The starting design is a 119-residue nanobody modelled against a HalOD1 output domain-containing protein from Halorussus.

Target sequence: MIDDSDSRLGRVEHDPTTGTYYTNHAGEDAPPSAVVPNALAEITDRRIESLRPLQQVVDPDALDQVFDESAVDDADEVDVSFVYVGFEVNVSSSGVIVLEPVDDEE

Starting nanobody: QVQLVESGGGLVQAGGSLRLSCAASGSISDGDDVGWYRQAPGKQRELVAAIISGNLYVYADSVKGRFTISRDNAKNTVYLQMNSLKPGDTAVYYCNLRRKTGGRVDDYWGQGTQVTVSS

Modelled complex:
């Protein structure tokens, strides 16, 4: 069955002028802990199971809780950064996730 | 029980720097969440910076690029380097340690240290 409404988890957009990739997290169905590995699998053209598990780098539940427990009125008030699979990952409370290749890792 | 004591606050001119320290009475492990919050008069306490699960660095948008959180587990100390200070950074700064043990979450707070940034 093909779901025509399927926004593929971790679907990325690429800005070729900066070399930066963008994706989004949205609520319970698209939490950062699910979006980030799927986005990097797409960016690197790898199967998601071949990536280092996110849990070995960061606590996935803790990452998601940063944005689930926020009591802020402004969606742009916090962001989270970490390095994963050769990318610097920035997750914003606005819903934007930015992924940039790190210069020191291949 | 963990006790947290902040130090390093004070009066500083805009554009200046301060380094806050938070000494813990017990060991800090990589599994602990550590952070700095601030509260200005009449406002709610807000997150400034945190290290979650050992390597997730979280910053409020208003301080990103100017403040750096770090920790030294061997010294049981958490730091906040504050550069390019603005009058809007004036607040009492609180250190926080959050420890998760078997589904239980324990929060420890320091007494706070005043930071005042003059124009």
């Amino acid at each position: 069955m093909i779901d025509d409404s399927d926004s593929r988890l971790g679907r990325v957009e690429h800005d070729p002028t900066t070399g930066t990739y963008y994706t989004n997290h949205a609520g319970e169905d698209a939490p950062p802990s699910a979006v980030v590995p799927n986005a990097l699998a797409e960016i690197t053209d790898r199967r998601i199971e071949s990536l280092r598990p996110l849990q070995q780098v960061v606590d996935p539940d803790a990452l998601d809780q940063v944005f689930d427990e926020s009591a802020v009125d402004d969606a742009d008030e916090v962001d989270v950064s970490f390095v994963y699979v050769g990318f610097e990952v920035n997750v914003s409370s606005s819903g934007v996730i930015v992924l940039e290749p790190v210069d020191d890792e291949e | 029980q963990v006790q947290l004591v902040e130090s390093g606050g004070g009066l500083v001119q805009a554009g200046g720097s301060l380094r806050l320290s938070c000494a813990a009475s017990g060991s800090i492990s990589d599994g602990d969440d550590v952070g700095w919050y601030r509260q200005a008069p009449g406002k709610q306490r807000e997150l400034v910076a945190a290290i979650i699960s050992g390597n997730l660095y979280v910053y409020a948008d208003s301080v990103k690029g100017r403040f750096t959180i770090s920790r030294d587990n061997a010294k049981n100390t958490v730091y906040l380097q504050m550069n390019s200070l603005k009058p809007g950074d004036t607040a009492v700064y609180y250190c926080n340690l959050r420890r998760k043990t078997g589904g239980r979450v324990d929060d420890y707070w320091g007494q706070g240290t005043q930071v005042t940034v003059s124009s």

Numbering runs sequentially along each chain, not by an antibody scheme. The binder's CDR2 lies alongside a target strand, with binder Tyr57, Tyr59 and framework Asp61 pairing backbone to backbone with target Ser81, Asp79 and Glu77. Binder Leu56 and Val58 rest on a hydrophobic patch between that strand and a helix. The surroundings are acidic: binder Lys64 forms a salt bridge with target Asp79, while binder Glu46 sits near the like-charged target Glu77.

All structures and binding effects here are computed predictions, and none has been measured. Each candidate makes one or more swaps in the parent, the best binder so far.

## Candidate 1

Asn55 to Glu replaces a CDR2 residue that hydrogen-bonds to the backbone of target Val57. Predicted binding is weaker, and the parent stays. No reliable pose emerges, perhaps because a carboxylate cannot donate a hydrogen bond and adds negative charge near target Asp59.

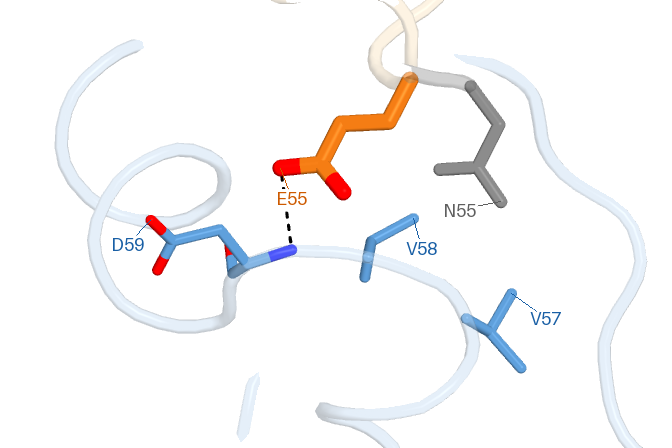
Asn55 to Glu, with the old side chain in gray, the new one in orange, and target Val57, Val58 and Asp59 in blue. Here and below, any dashes link polar atoms that lie close in one sampled model; a bond that most other predictions lack is treated as absent in the text.

## Candidate 2

Tyr59 to His alters a CDR2 residue whose backbone pairs with target Asp79. The candidate far outperforms the parent in silico and takes its place. His59 makes the same backbone bond, so the contacts do not explain the gain.

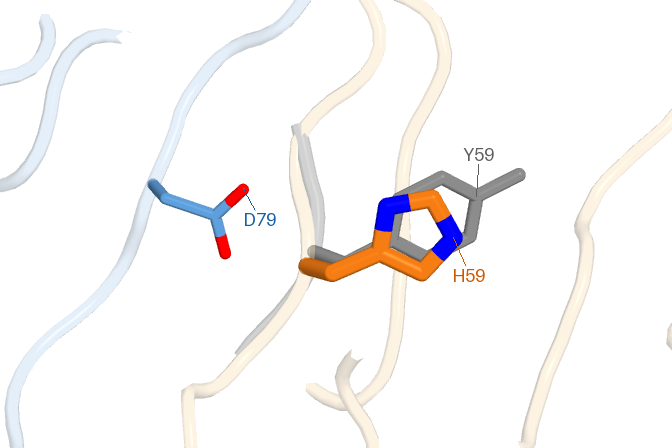
Tyr59 to His beside target Asp79.

## Candidate 3

Ser53 to Phe enlarges a CDR2 residue that only grazes target Asp59 and Ala62. The result is far inferior by the score and is dropped. Its placement is uncertain, and the ring may be too bulky for this spot.

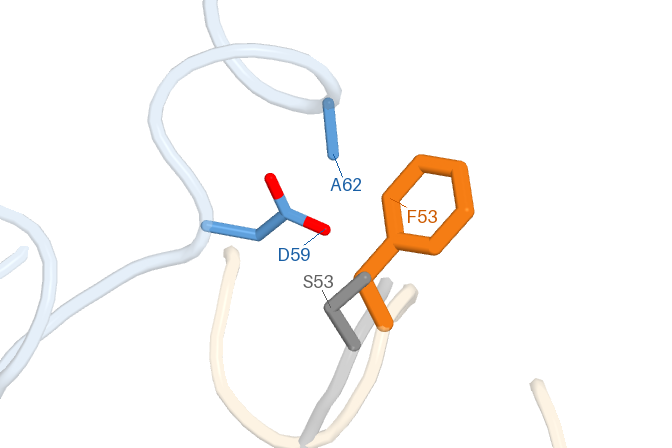
Ser53 to Phe near target Asp59 and Ala62.

## Candidate 4

Asn55 to Pro comes with His59 to Tyr. The old residues hydrogen-bond to the backbones of target Val57 and Asp79, respectively. Predicted binding is much weaker, and neither swap is kept. There is no dependable pose. Undoing the earlier gain at 59 probably hurts, and proline may also distort the loop.

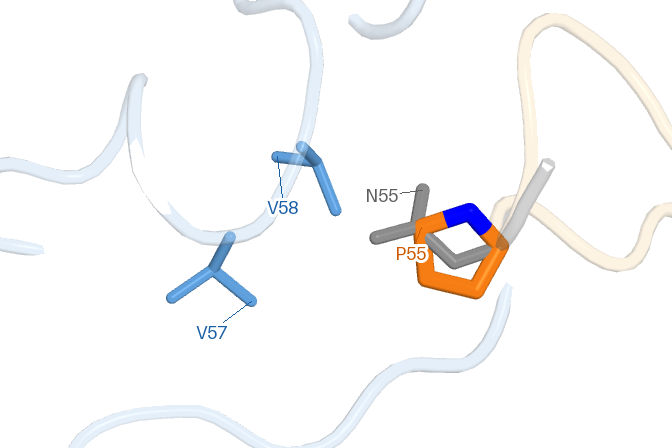
Asn55 to Pro with target Val57 and Val58.

## Candidate 5

Ser53 to Leu puts an aliphatic side chain where serine brushes target Asp59 and Ala62. It underperforms badly in silico, so serine stays. The complex cannot be placed with confidence, again suggesting little tolerance for hydrophobic bulk here.

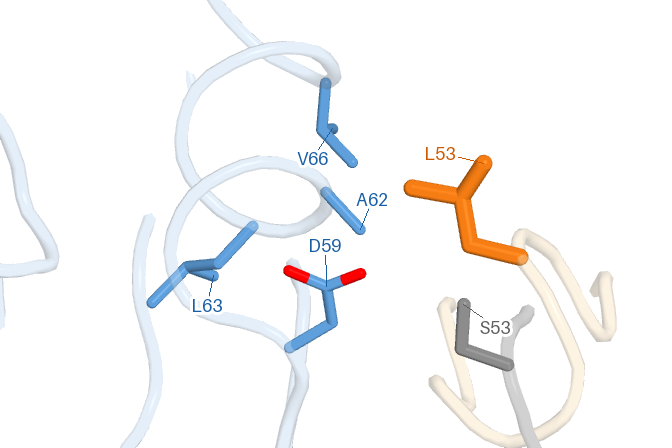
Ser53 to Leu among target Asp59, Ala62, Leu63 and Val66.

## Candidate 6

Leu56 to Ala trims a CDR2 side chain lying against target Val58, Ala62, Leu63, Val80 and Phe82. Predicted binding is stronger, making this the parent. Ala56 still meets target Val58 and Phe82, while binder Ile52 now reaches target Val58 and Ala62, and binder Ser53 reaches target Val58. Leucine may have propped the loop away from the patch, whereas a methyl group lets its neighbors settle.

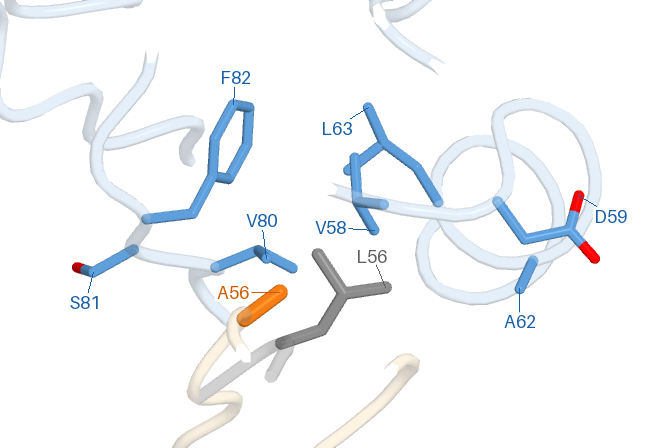
Leu56 to Ala facing target Val58, Ala62, Leu63, Val80 and Phe82.

## Candidate 7

Ile52 to Leu and Tyr57 to Ala both fall in CDR2, where Ile52 rests on target Val58 and Ala62 and Tyr57 pairs with target Ser81. The pair is inferior by the score and is set aside. Yet Leu52 adds contact with target Val66, Ala57 keeps the backbone bond, and binder Lys100 gains a salt bridge to target Asp61. Those contacts do not explain the loss, though both new residues are less inclined to form strands.

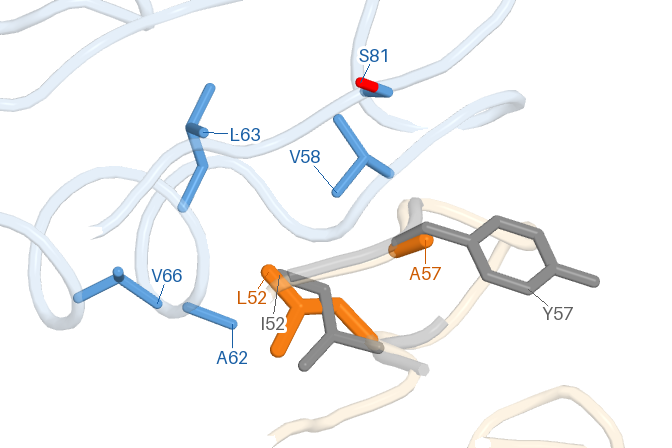
Ile52 to Leu and Tyr57 to Ala with target Val58, Ala62, Val66 and Ser81.

## Candidate 8

Tyr57 to Arg changes the backbone partner of target Ser81, and Lys100 to Arg changes a CDR3 residue salt-bridged to target Asp59. Predicted binding is about the same, and the parent stands. Arg57 keeps the pairing, Arg100 trades the bridge for contact with target Ala62 and a hydrogen bond to target Gln65, and binder Asn55 loses its bond to target Val57. Gains and losses may cancel.

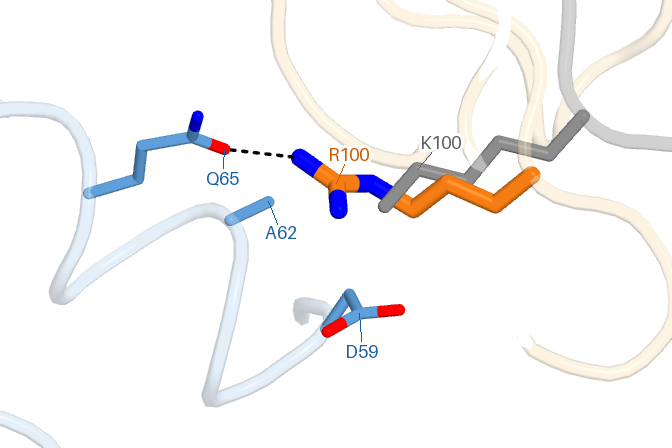
Lys100 to Arg near target Asp59, Ala62 and Gln65.

## Candidate 9

Tyr57 to Trp, opposite target Ser81, is joined by Arg98 to Lys, at a CDR3 position with no lasting target contact. This candidate is superior by the score, and both swaps carry forward. Trp57 keeps the backbone bond, and Lys98 remains unengaged. Binder Glu46 exchanges a like-charge approach to target Asp76 for a hydrogen bond to its backbone. That may help, but neither swap can be credited alone.

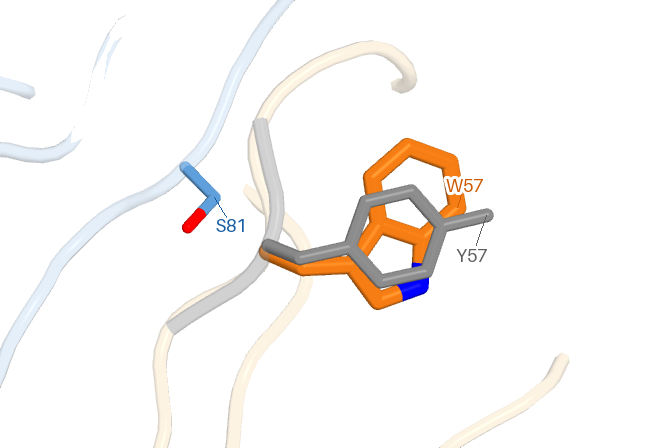
Tyr57 to Trp beside target Ser81.

## Candidate 10

Ser53 to Ile is combined with Ala56 to Ser. In the parent, Ser53 leans on target Val58 and hydrogen-bonds to the backbone of target Asp59, while Ala56 touches target Phe82. Predicted binding is far weaker, and both swaps are discarded. With no trustworthy pose, plausible causes are a lost hydroxyl and added bulk at 53, or a polar group facing the hydrophobic patch at 56.

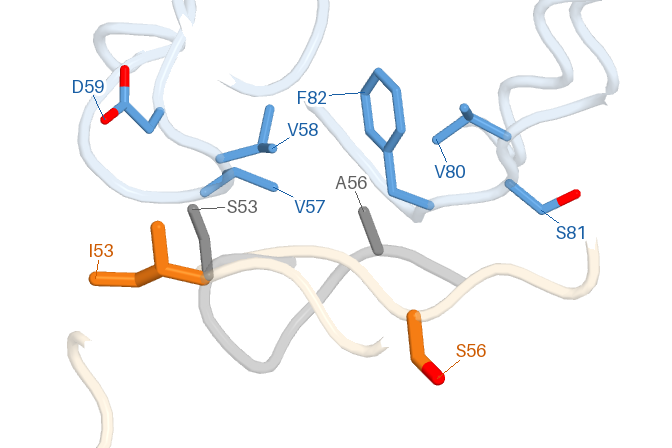
Ser53 to Ile and Ala56 to Ser, laid onto the parent's pose, with target Val58, Asp59 and Phe82.

## Candidate 11

Ile52 to Asp places a charge where isoleucine covers target Val58 and Ala62. It falls far short of the parent in silico, so Ile52 remains. No convincing pose is found, probably because burying a carboxylate against nonpolar residues on an acidic target is costly.

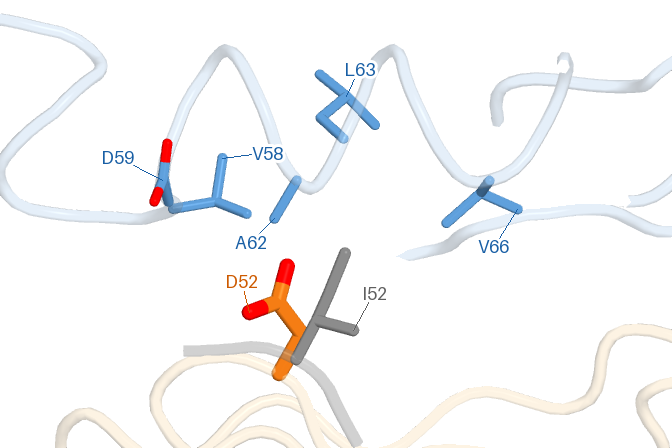
Ile52 to Asp, laid onto the parent's pose, near target Val58, Asp59 and Ala62.

## Candidate 12

Asp33 to Trp changes a CDR1 residue that skims target Ala62, and Ser53 to Val replaces the serine engaging target Val58 and Asp59. By the score the pair is far inferior, and it is not kept. Its pose is unresolved. Valine fits the pattern of poorly tolerated hydrophobic residues at 53, although tryptophan may contribute.

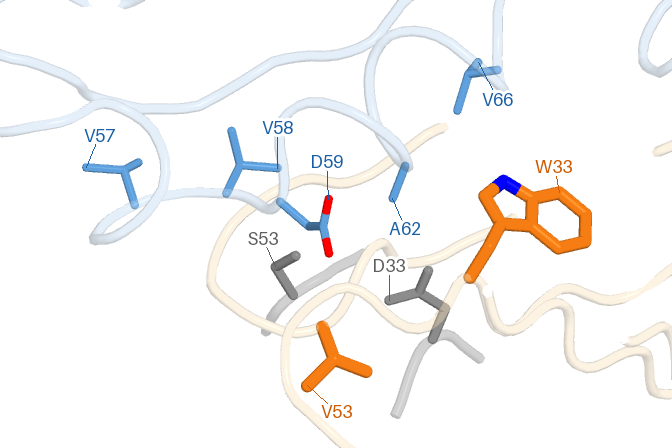
Asp33 to Trp and Ser53 to Val with target Val58, Asp59, Ala62 and Val66.

## Candidate 13

Asp33 to Asn and Trp57 to Ser alter a faint contact with target Ala62 and the backbone partner of target Ser81. The candidate underperforms in silico, leaving the parent in place. Asn33 grazes target Asp59 and Ala62, and Ser57 still pairs, but binder Asn55 loses its hold on target Val57 and binder Glu46 its bond to target Asp76. A small residue at 57 may support the strand less well.

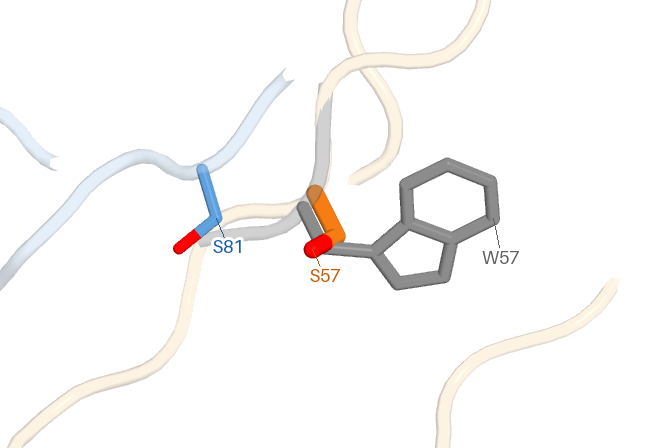
Trp57 to Ser beside target Ser81.

## Candidate 14

Asp33 to Phe, at the edge of target Ala62, accompanies His59 to Tyr, opposite target Asp79. Predicted binding is stronger, and this becomes the parent. Phe33 lightly meets target Ala62 and Val66, and Tyr59 keeps the backbone bond. Binder Leu47 gains contact with target Val66 and binder Lys100 with target Asp59, although binder Glu46 trades its bond to target Asp76 for a like-charge approach. Since histidine beat tyrosine earlier, the nonpolar residue at 33 is the likelier source of the gain, but it is not tested alone.

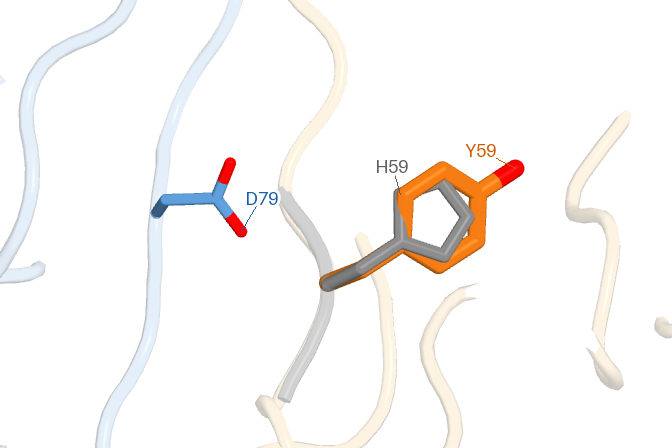
His59 to Tyr beside target Asp79.

## Candidate 15

Tyr59 to Arg puts a positive charge on the residue paired with target Asp79. The two designs are roughly level by the score, so tyrosine stays. Arg59 keeps the backbone bond without forming a salt bridge, and binder Lys100 loses its packing against target Asp59. The main chain seems to supply the key contact here.

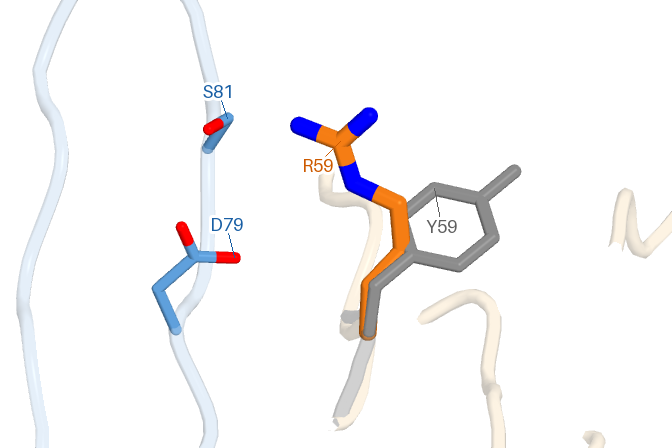
Tyr59 to Arg with target Asp79 and Ser81.

## Candidate 16

Asn55 to Arg is made along with Tyr59 to Arg. Asn55 touches and hydrogen-bonds to target Val57, and Tyr59 pairs with target Asp79. Predicted binding is much weaker, and the parent is retained. The binder shifts, with Arg55 salt-bridging target Asp79 and Arg59 losing steady contact. Because Arg59 alone changed little, Arg55 is the likely cause, apparently gaining a bridge at the expense of strand pairing.

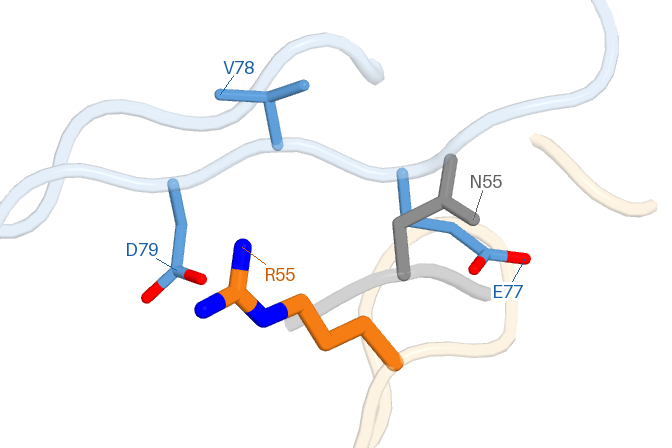
Asn55 to Arg, with the parent laid onto the new pose, near target Glu77, Val78 and Asp79.

## Candidate 17

Ala56 to His introduces a ring where a methyl group meets target Val58 and Phe82. It underperforms heavily in silico and is dropped. No well-defined pose results, consistent with a tight site that favors alanine over larger residues.

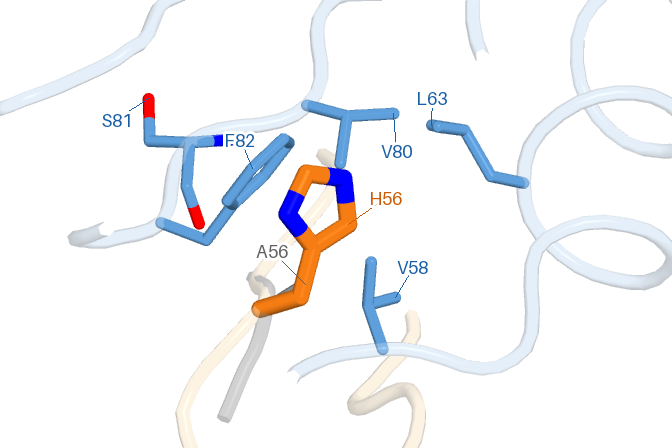
Ala56 to His, laid onto the parent's pose, among target Val58, Leu63, Val80 and Phe82.

## Candidate 18

Phe33 to Asp and Trp57 to Tyr restore two starting residues. Phe33 brushes target Ala62 and Val66, and Trp57 pairs with target Ser81. The result is inferior by the score, so the parent stays. Tyr57 keeps the pairing and Asp33 grazes only target Ala62, while binder Leu47 leaves target Val66 and binder Lys100 loses its bridge to target Asp61. The Leu47 contact comes and goes with Phe33, hinting at an indirect role for that ring, though the swap at 57 may matter too.

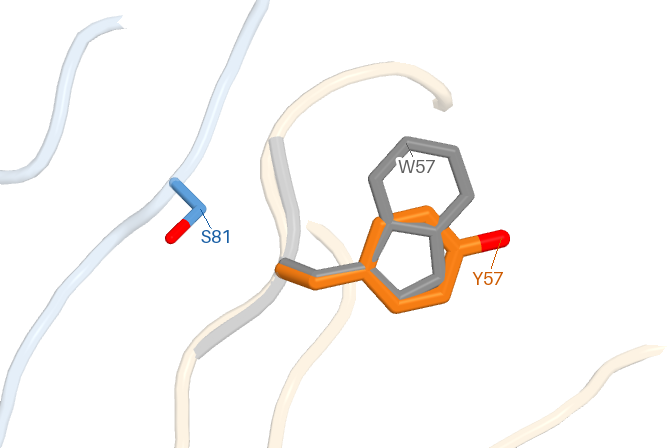
Trp57 to Tyr beside target Ser81.

## The resulting design

Candidate 14 is the best overall, with predicted binding far stronger than the start and a confidently modelled interface. It carries Asp33 to Phe, Leu56 to Ala, Tyr57 to Trp and Arg98 to Lys.

Final sequence: QVQLVESGGGLVQAGGSLRLSCAASGSISDGDFVGWYRQAPGKQRELVAAIISGNAWVYADSVKGRFTISRDNAKNTVYLQMNSLKPGDTAVYYCNLKRKTGGRVDDYWGQGTQVTVSS

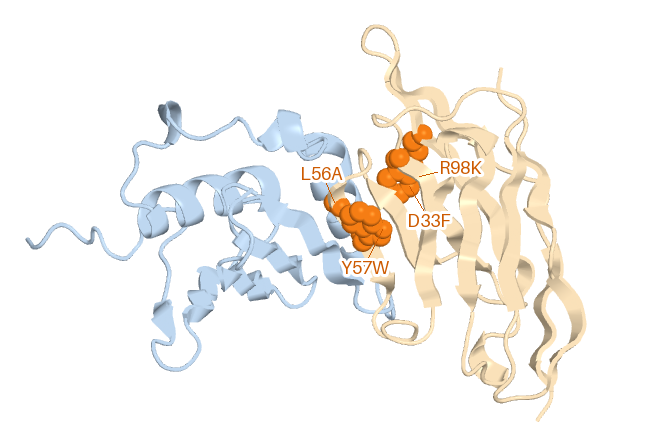
The whole final complex, with the target in pale blue, the binder in pale orange, and side chains that differ from the start as orange spheres.

## What this target wants

The predictions favor a binder whose positions 57, 59 and 61 pair through the backbone with target Ser81, Asp79 and Glu77. Large side chains appear preferable at 57, although they were only compared in double swaps. His, Tyr and Arg can each maintain the pairing at 59.

Over the hydrophobic patch, the favored binder has Ile52, a small Ala56, and Val58 and Leu47 against target Val66, possibly helped by Phe33. Compact, polar Ser53 and Asn55 hydrogen-bond to the target backbone. Around the rim, binder Lys64 bridges to target Asp79 and binder Lys100 to target Asp59 and Asp61, while binder Tyr37 and Ser62 hydrogen-bond to target Glu69 and Asp76.

The predictions disfavor an acid at binder position 52, larger hydrophobic residues at 53, replacing Asn55, and bulk at 56. Despite the target's acidity, no candidate that introduces arginine improves predicted binding, so a close fit of CDR2 appears to matter more than extra positive charge.